# Antibody substitutions against a bacterial TusA family sulfurtransferase

The antibody Fv covers a surface of this bacterial TusA family protein where loops meet short stretches of helix and strand. Acidic side chains lie there among arginines, aromatic rings and exposed backbone.

Target sequence: MMEKGIVVDVRGITPDERLKKVSAELDNVNVGELVEIVADDERMLKLAPMMVKSIGKAKFVKSWAAEDGFYHTLVRRE

Starting design: VH: QVQLQQPGAELVKPGASVKVSCKASGYNFKYAPIYWVKQRPGQGLEWIGRILPGNDDTNYNQKFKGKATLTVDKSSSTAYMQLSSLTSEDSAVYYCAINGGENGAVMEYWGQGTSVTVSS VL: DIVMTQSQKFMSTSVGDRVSVTCKASQNINNYLAWYQQKPGQSPKALIYSASNRLSGVPDRFTGSGSGTDFTLTISNVQSEDLAEYFCQQEYSSPLTFGAGTKLELK

The predicted pose of the binder on its target:
């Protein structure tokens, strides 16, 4: 079963490299698919919409502080 | 609670290798990045690198490429740092540390440190 | 590499004083700055993340401030247990780098 979209793990990735990693991973995702980005930086909750807009390959859906203690952002490939 | 257990000391000969362990407990080992830091007396703190236990992805300070190799054993929740071709410059205290995720991207929990002494 | 400069190697103080430890980054790191305390024979202890947020259990007499390139850790009403070495650290760019430390001593 496809449980959900693809997971992109950016925990331990510095802010200056984070955008590049997400952009590269989105190239491998089909239009319409969901991608969940996982970060260890609470600042992602505020910054994710801008980061996703800057990449220009997906639409921001939501971000939340998850029960796993990390910060998740859901995007849809467009 | 989160604990990172390291051996207290390692005595090694020049030219040899040493593998410093960091046994983790009290959190989900798979998800927290593990950082390694070197401290020589009077010289402050140097970041060696970090490893992501979930996929073994590593990022090294270029100064330590070829010197340090970071690995994990998920089955024992243990991280390892191997130092190769040891010289007296490698004598230092080495820490493992993690970001627990609750307080941003900081090295929140630290091991007690392993004193590596390189002597002939 | 981003160089973190703590221009004060030593600072003398007395119990009850207010002291400020400064840290300067060689380039803009936004608020990706942490402060650590280290006492002799112990591991570093994280105090501040994101430039100004205290970790749980850190007394409110510790205050972090600044953004961009200039950062300050202020300790109000210094206590004897605050006599330690303080390091700043940037987490904006790999390699992660630390300042050289500022040692807080009694007069």
């Amino acid at each position: 079963m496809m449980e959900k979209g693809i997971v992109v793990d950016v925990r331990g990735i510095t802010p200056d490299e984070r955008l590049k990693k997400v952009s590269a991973e989105l190239d491998n995702v089909n239009v319409g698919e969901l991608v969940e980005i996982v970060a260890d930086d609470e600042r992602m909750l505020k910054l994710a919409p801008m980061m996703v807009k800057s990449i220009g390959k997906a639409k921001f859906v939501k971000s939340w502080a998850a029960e796993d203690g990390f910060y998740h952002t859901l995007v849809r490939r467009e | 609670q989160v604990q990172l257990q390291q051996p207290g000391a390692e005595l090694v000969k020049p030219g040899a290798s040493v593998k410093v362990s960091c046994k983790a407990s009290g959190y989900n080992f798979k998800y927290a990045p593990i950082y390694w830091v070197k401290q020589r007396p009077g010289q402050g703190l140097e970041w060696i690198g970090r490893i992501l236990p979930g996929n073994d992805d590593t990022n090294y300070n270029q100064k330590f490429k070829g010197k340090a190799t970071l690995t994990v054993d998920k089955s024992s929740s243990t991280a390892y740092m191997q130092l190769s071709s040891l010289t007296s410059e490698d004598s230092a205290v080495y820490y493992c540390a993690i970001n627990g995720g609750e307080n941003g991207a900081v090295m929140e929990y630290w091991g007690q440190g392993t004193s590596v002494t390189v002597s002939s | 590499d981003i160089v973190m400069t703590q221009s004060q190697k030593f600072m003398s103080t007395s119990v009850g004083d207010r002291v400020s430890v400064t840290c300067k980054a060689s380039q803009n790191i936004n608020n990706y700055l942490a402060w650590y305390q280290q006492k002799p024979g112990q591991s570093p202890k994280a105090l501040i993340y994101s430039a100004s947020n205290r970790l749980s259990g850190v007394p409110d007499r510790f205050t972090g401030s600044g953004s961009g390139t200039d950062f300050t850790l202020t300790i109000s009403n210094v206590q004897s247990e605050d006599l330690a070495e303080y390091f700043c650290q940037q987490e904006y760019s790999s390699p992660l780098t630390f300042g050289a430390g500022t040692k807080l001593e009694l007069k």

All structures and binding outcomes here are computed, and none is measured. Numbering runs sequentially along each chain, without an antibody numbering scheme. Each design is built on and compared with the template, the best design so far, initially the starting one.

## Heavy-chain L52→Y/G104→L

Heavy-chain L52 in CDR-H2 grazes target R11 and G12, while G104 in CDR-H3 brushes target D40 and E42. The design is predicted to bind much worse. It has no reliable pose, and the added bulk may not fit.

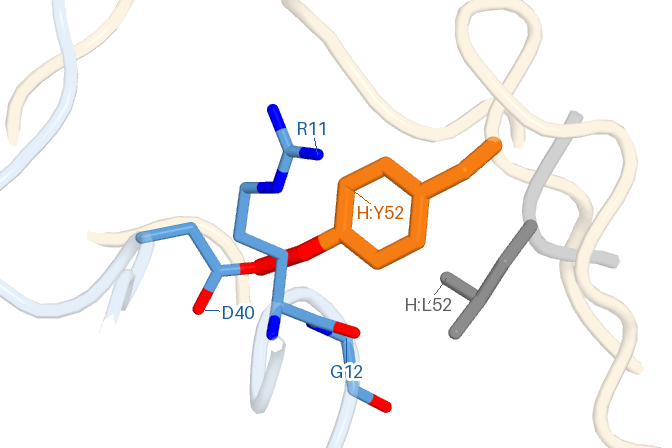
Heavy-chain L52→Y near target R11, G12 and D40, with the old side chain gray, the new one orange and target residues blue. Here and below, any dashes link polar atoms that lie close in one sampled model; the discussion ignores those that don't recur across predictions.

## Heavy-chain R50→L / light-chain Y32→F

Heavy-chain R50 hydrogen-bonds to the target G12 backbone. Light-chain Y32 rests against target P15 and R43 and hydrogen-bonds to D41. Computed binding goes down. The placement is uncertain, but both substitutions remove hydrogen-bonding groups, a plausible cost.

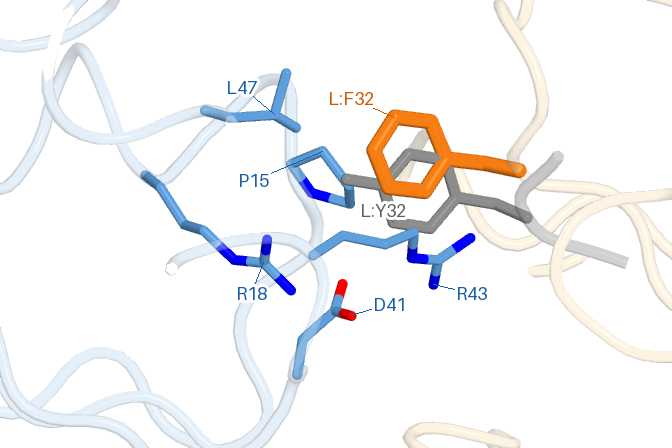
Light-chain Y32→F with target P15, R18, D41, R43 and L47.

## Heavy-chain N99→L/G104→F

Heavy-chain N99 hydrogen-bonds to target D40, which G104 only skims. The predicted effect is strongly negative. No dependable pose emerges; large hydrophobic groups probably suit this acidic patch poorly.

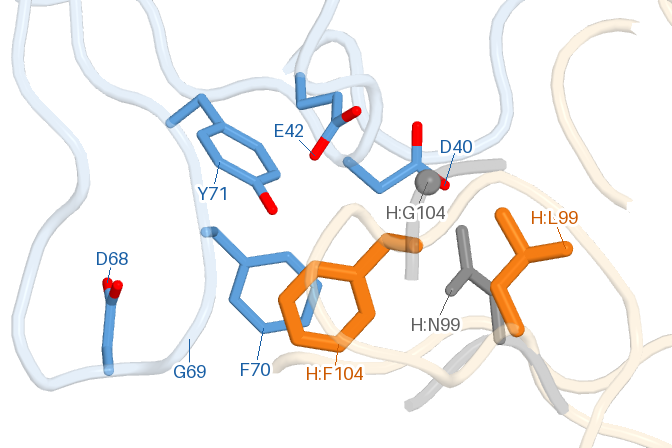
Heavy-chain N99→L/G104→F, overlaid on the template's pose, near target D40, E42 and F70.

## Heavy-chain P53→V / light-chain Y92→A

Heavy-chain P53 has no lasting target contact. Light-chain Y92 lies against target P15 and D16, with a backbone hydrogen bond to D16. The pair is expected to hurt. With the pose unresolved, lost ring packing and an altered CDR-H2 shape are both possible causes.

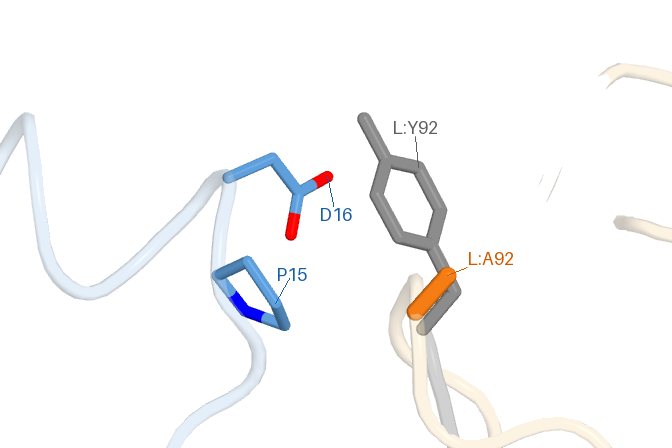
Light-chain Y92→A beside target P15 and D16.

## Heavy-chain G54→R/G101→K

Heavy-chain G54 makes no consistent contact, and the G101 backbone hydrogen-bonds to target Y71. Computed binding goes up, and this becomes the template.

Heavy-chain R54 forms a salt bridge with target D9 and hydrogen-bonds to the R11 backbone, despite R11's nearby positive charge. Heavy-chain K101 finds no stable partner, and N99 loses its bond to target D40. The contacts suggest arginine as the main contributor, though it is not tested alone.

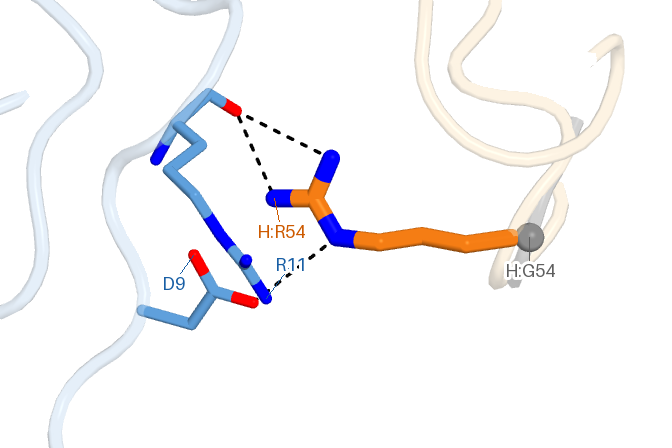
Heavy-chain G54→R by target D9 and R11, with the old binder overlaid on the new pose.

## Heavy-chain E102→R / light-chain Y92→H

Heavy-chain E102 sits loosely by target D40–E42 and G69–Y71. Light-chain Y92 meets target P15 and the D16 backbone. This design is predicted to bind better and takes over as template.

Heavy-chain R102 lies against target G69 and F70, hydrogen-bonding to the G69 backbone, while light-chain H92 keeps the tyrosine's contacts. Removing a negative charge near acidic residues may explain the gain.

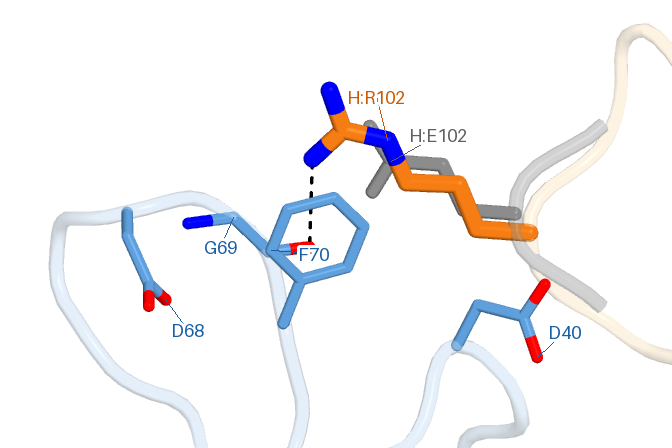
Heavy-chain E102→R with target D40, D68, G69 and F70.

## Heavy-chain R102→Y / light-chain H92→Y

Heavy-chain R102 contacts target G69 and F70, and light-chain H92 contacts P15 and D16. Computed binding stays about level, so the template is kept.

Heavy-chain Y102 still touches target G69, without the hydrogen bond. Light-chain Y92 rests on target P15, and S93 regains an earlier bond to D16. Unless the effects cancel, heavy-chain 102 may not need a positive charge.

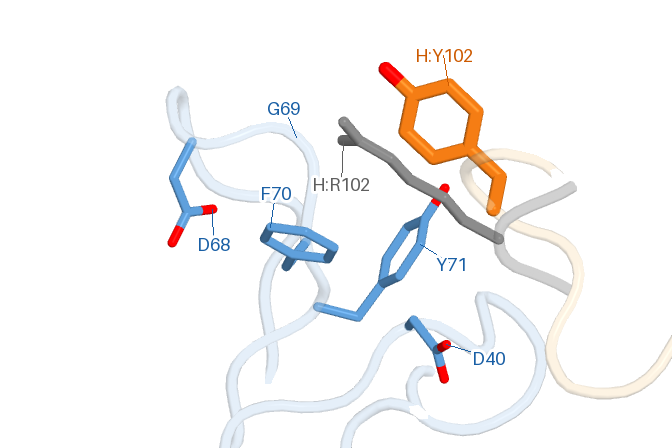
Heavy-chain R102→Y with target D40 and D68–Y71.

## Heavy-chain P33→A/N103→H

Heavy-chain P33 in CDR-H1 sits against target G12, and N103 hydrogen-bonds to the target E42 backbone. The substitutions are expected to help, and both enter the template.

Heavy-chain A33 keeps the G12 contact, while H103 pairs backbone to backbone with target D40. Heavy-chain Y35 gains a bond to the target G12 backbone and L52 reaches I13, although light-chain Y32 lets go of target R18 and D41. The heavy-chain loops may be settling into a better fit.

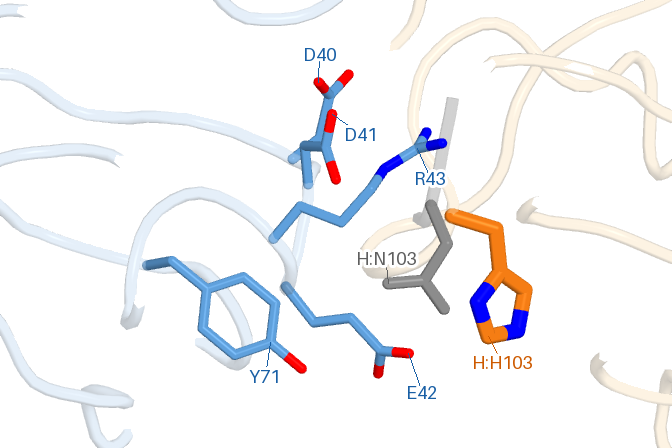
Heavy-chain N103→H with target D40–R43 and Y71.

## Heavy-chain N99→G/R102→V

In this template, heavy-chain N99 again hydrogen-bonds to target D40, and R102 touches target Y71 and bonds backbone to backbone with E42. Computed binding drops sharply. Heavy-chain G99 loses contact and V102 only grazes target E42 and R43, suggesting that the shorter residues leave CDR-H3 poorly anchored.

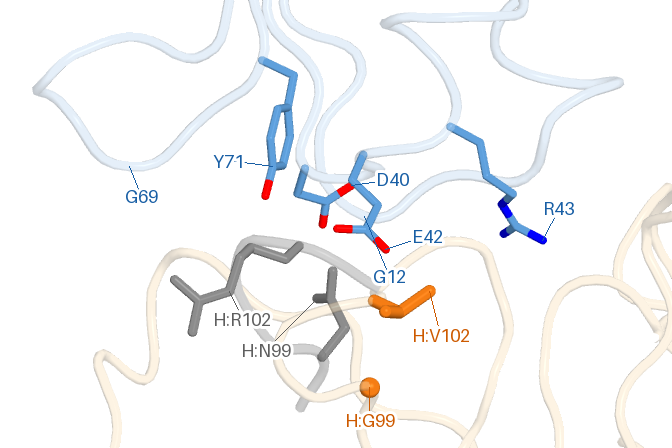
Heavy-chain N99→G/R102→V near target D40, E42, R43 and Y71.

## Heavy-chain R54→N/G104→N

Heavy-chain R54 grips target D9 and R11, and the G104 backbone bonds to that of target D40. The predicted effect is large and negative. Heavy-chain N104 keeps that bond and adds contact with target D41, but N54 scarcely reaches D9. The lost salt bridge is a likely cost.

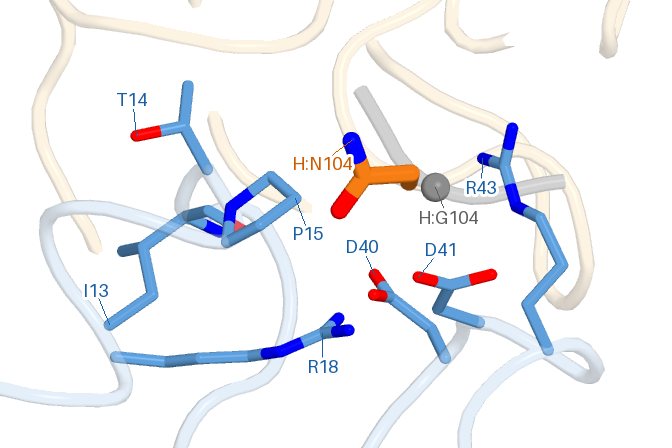
Heavy-chain G104→N near target P15, R18, D40, D41 and R43.

## Heavy-chain A33→N/K101→H

Heavy-chain A33 touches target G12. K101 now lies along target G69 and F70 and hydrogen-bonds to the D68 backbone. The design is predicted to bind far worse.

Heavy-chain N33 bonds to the target R11 backbone, but L52 leaves G12 and I13, and H101 retains only F70. Asparagine may disturb the fit at the loop, and histidine lacks lysine's reach.

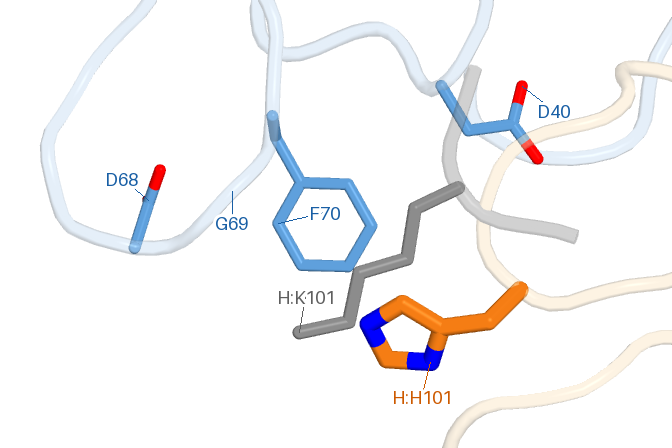
Heavy-chain K101→H with target D40, D68, G69 and F70.

## Heavy-chain R54→K / light-chain Y32→V

Heavy-chain R54 binds target D9 and R11, while light-chain Y32 covers target P15 and R43. Computed binding falls steeply, and no trustworthy pose is found. Lysine keeps the charge but may not reproduce arginine's hydrogen bonds, and valine lacks the ring's broad surface.

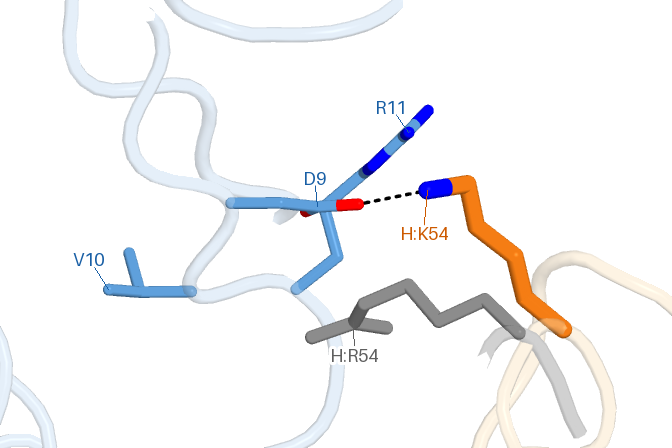
Heavy-chain R54→K beside target D9, V10 and R11.

## Heavy-chain N99→K/R102→S

Heavy-chain N99 bonds to target D40, and R102 contacts target E42 and Y71. The pair is expected to hurt considerably.

Heavy-chain K99 makes a salt bridge with target D40, but S102 has no lasting contact and R50 loses its salt bridge to target E17. The new charge pair apparently cannot offset the disruption.

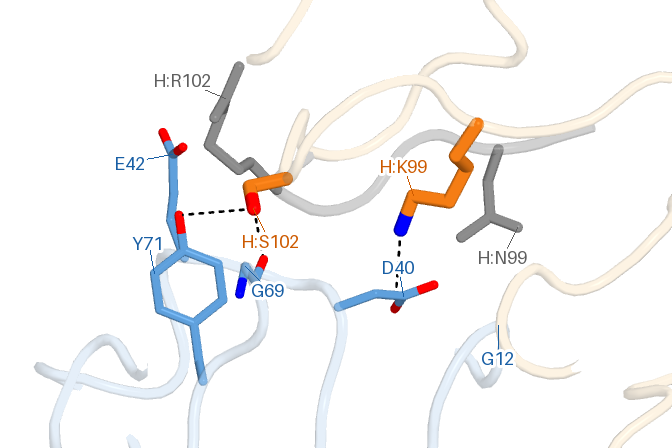
Heavy-chain N99→K/R102→S near target D40, E42, G69 and Y71.

## Heavy-chain R54→Y / light-chain S50→R

Heavy-chain R54 pairs with target D9, and light-chain S50 in CDR-L2 hydrogen-bonds to target R43. The predicted effect is heavily negative. The pose is undetermined, but tyrosine cannot form the salt bridge, and the new arginine may repel R43.

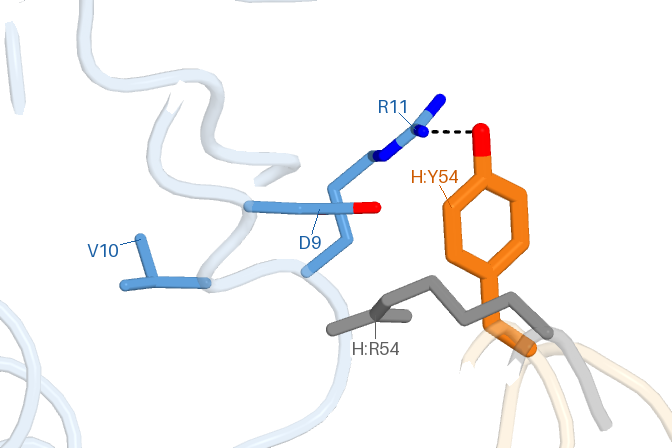
Heavy-chain R54→Y beside target D9, V10 and R11.

## Heavy-chain A33→L/R54→T

Heavy-chain A33 rests on target G12, and R54 holds target D9 and R11. Computed binding goes down a long way.

Heavy-chain L33 reaches target G12 and D40, but Y35 loses its G12 bond, and T54 only brushes target R11 and F70. Crowding and the missing salt bridge may both contribute.

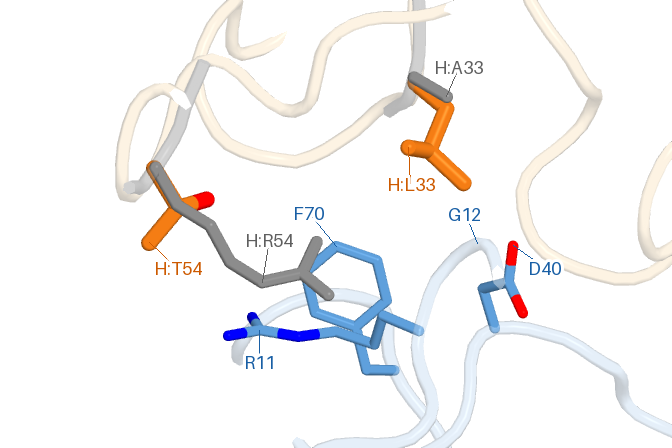
Heavy-chain A33→L/R54→T near target R11, G12, D40 and F70, with the old binder overlaid on the new pose.

## Heavy-chain L52→N / light-chain E91→L

Heavy-chain L52 lies against target G12 and I13, and light-chain E91 forms a salt bridge with target R43. This design is predicted to bind much worse. It has no convincing pose, perhaps because it gives up both hydrophobic packing and a charge pair.

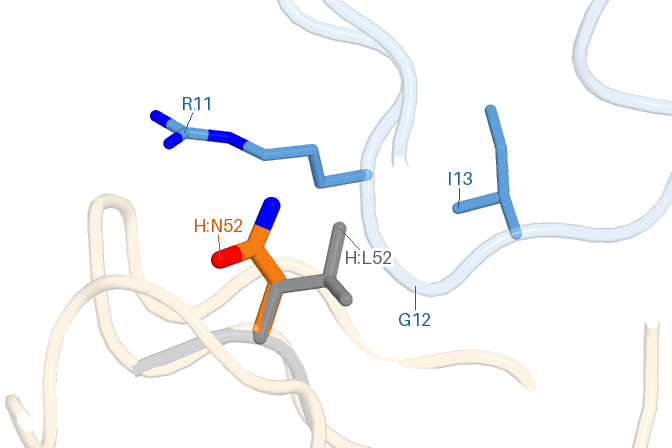
Heavy-chain L52→N, overlaid on the template's pose, by target R11, G12 and I13.

## The resulting design

The best design carries heavy-chain P33→A/G54→R/G101→K/E102→R/N103→H and light-chain Y92→H. It is predicted to bind far better than the start, with a confidently modelled interface.

Final design: VH: QVQLQQPGAELVKPGASVKVSCKASGYNFKYAAIYWVKQRPGQGLEWIGRILPRNDDTNYNQKFKGKATLTVDKSSSTAYMQLSSLTSEDSAVYYCAINGKRHGAVMEYWGQGTSVTVSS VL: DIVMTQSQKFMSTSVGDRVSVTCKASQNINNYLAWYQQKPGQSPKALIYSASNRLSGVPDRFTGSGSGTDFTLTISNVQSEDLAEYFCQQEHSSPLTFGAGTKLELK

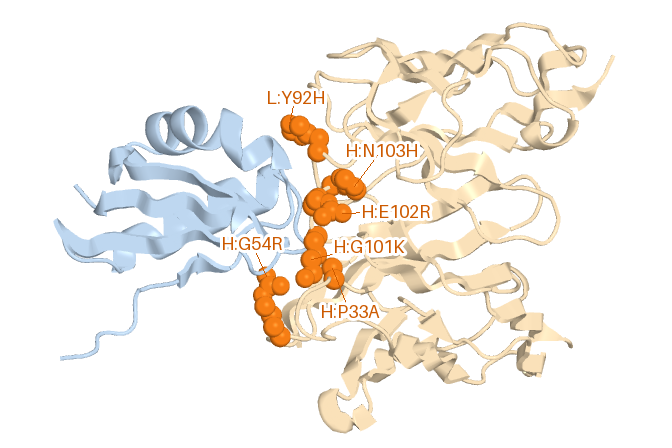
The final complex, with the target pale blue, the binder pale orange and side chains that differ from the start as orange spheres.

## What this target wants from a binder

Substitutions come in pairs, so individual preferences are inferences. Along target D9–I13, the predictions favor arginine at heavy-chain 54, a small residue at 33, leucine at 52 and a hydrogen-bonding tyrosine at 35. Heavy-chain R50 and N59 meet target E17.

At target D40–E42 and D68–Y71, they favor a CDR-H3 with asparagine at heavy-chain 99, lysine at 101, a large residue such as arginine or tyrosine at 102, histidine at 103 and glycine at 104. Much of this contact runs through backbone hydrogen bonds.

Around target R43, the favored light-chain residues are polar N31 and S50, acidic E91 and aromatic Y32. A histidine or tyrosine ring suits light-chain 92, beside target P15 and D16.

The predictions argue against replacing heavy-chain R54, enlarging 33 or 104, shortening 102, and facing target R43 with a positive charge or removing its acidic partner.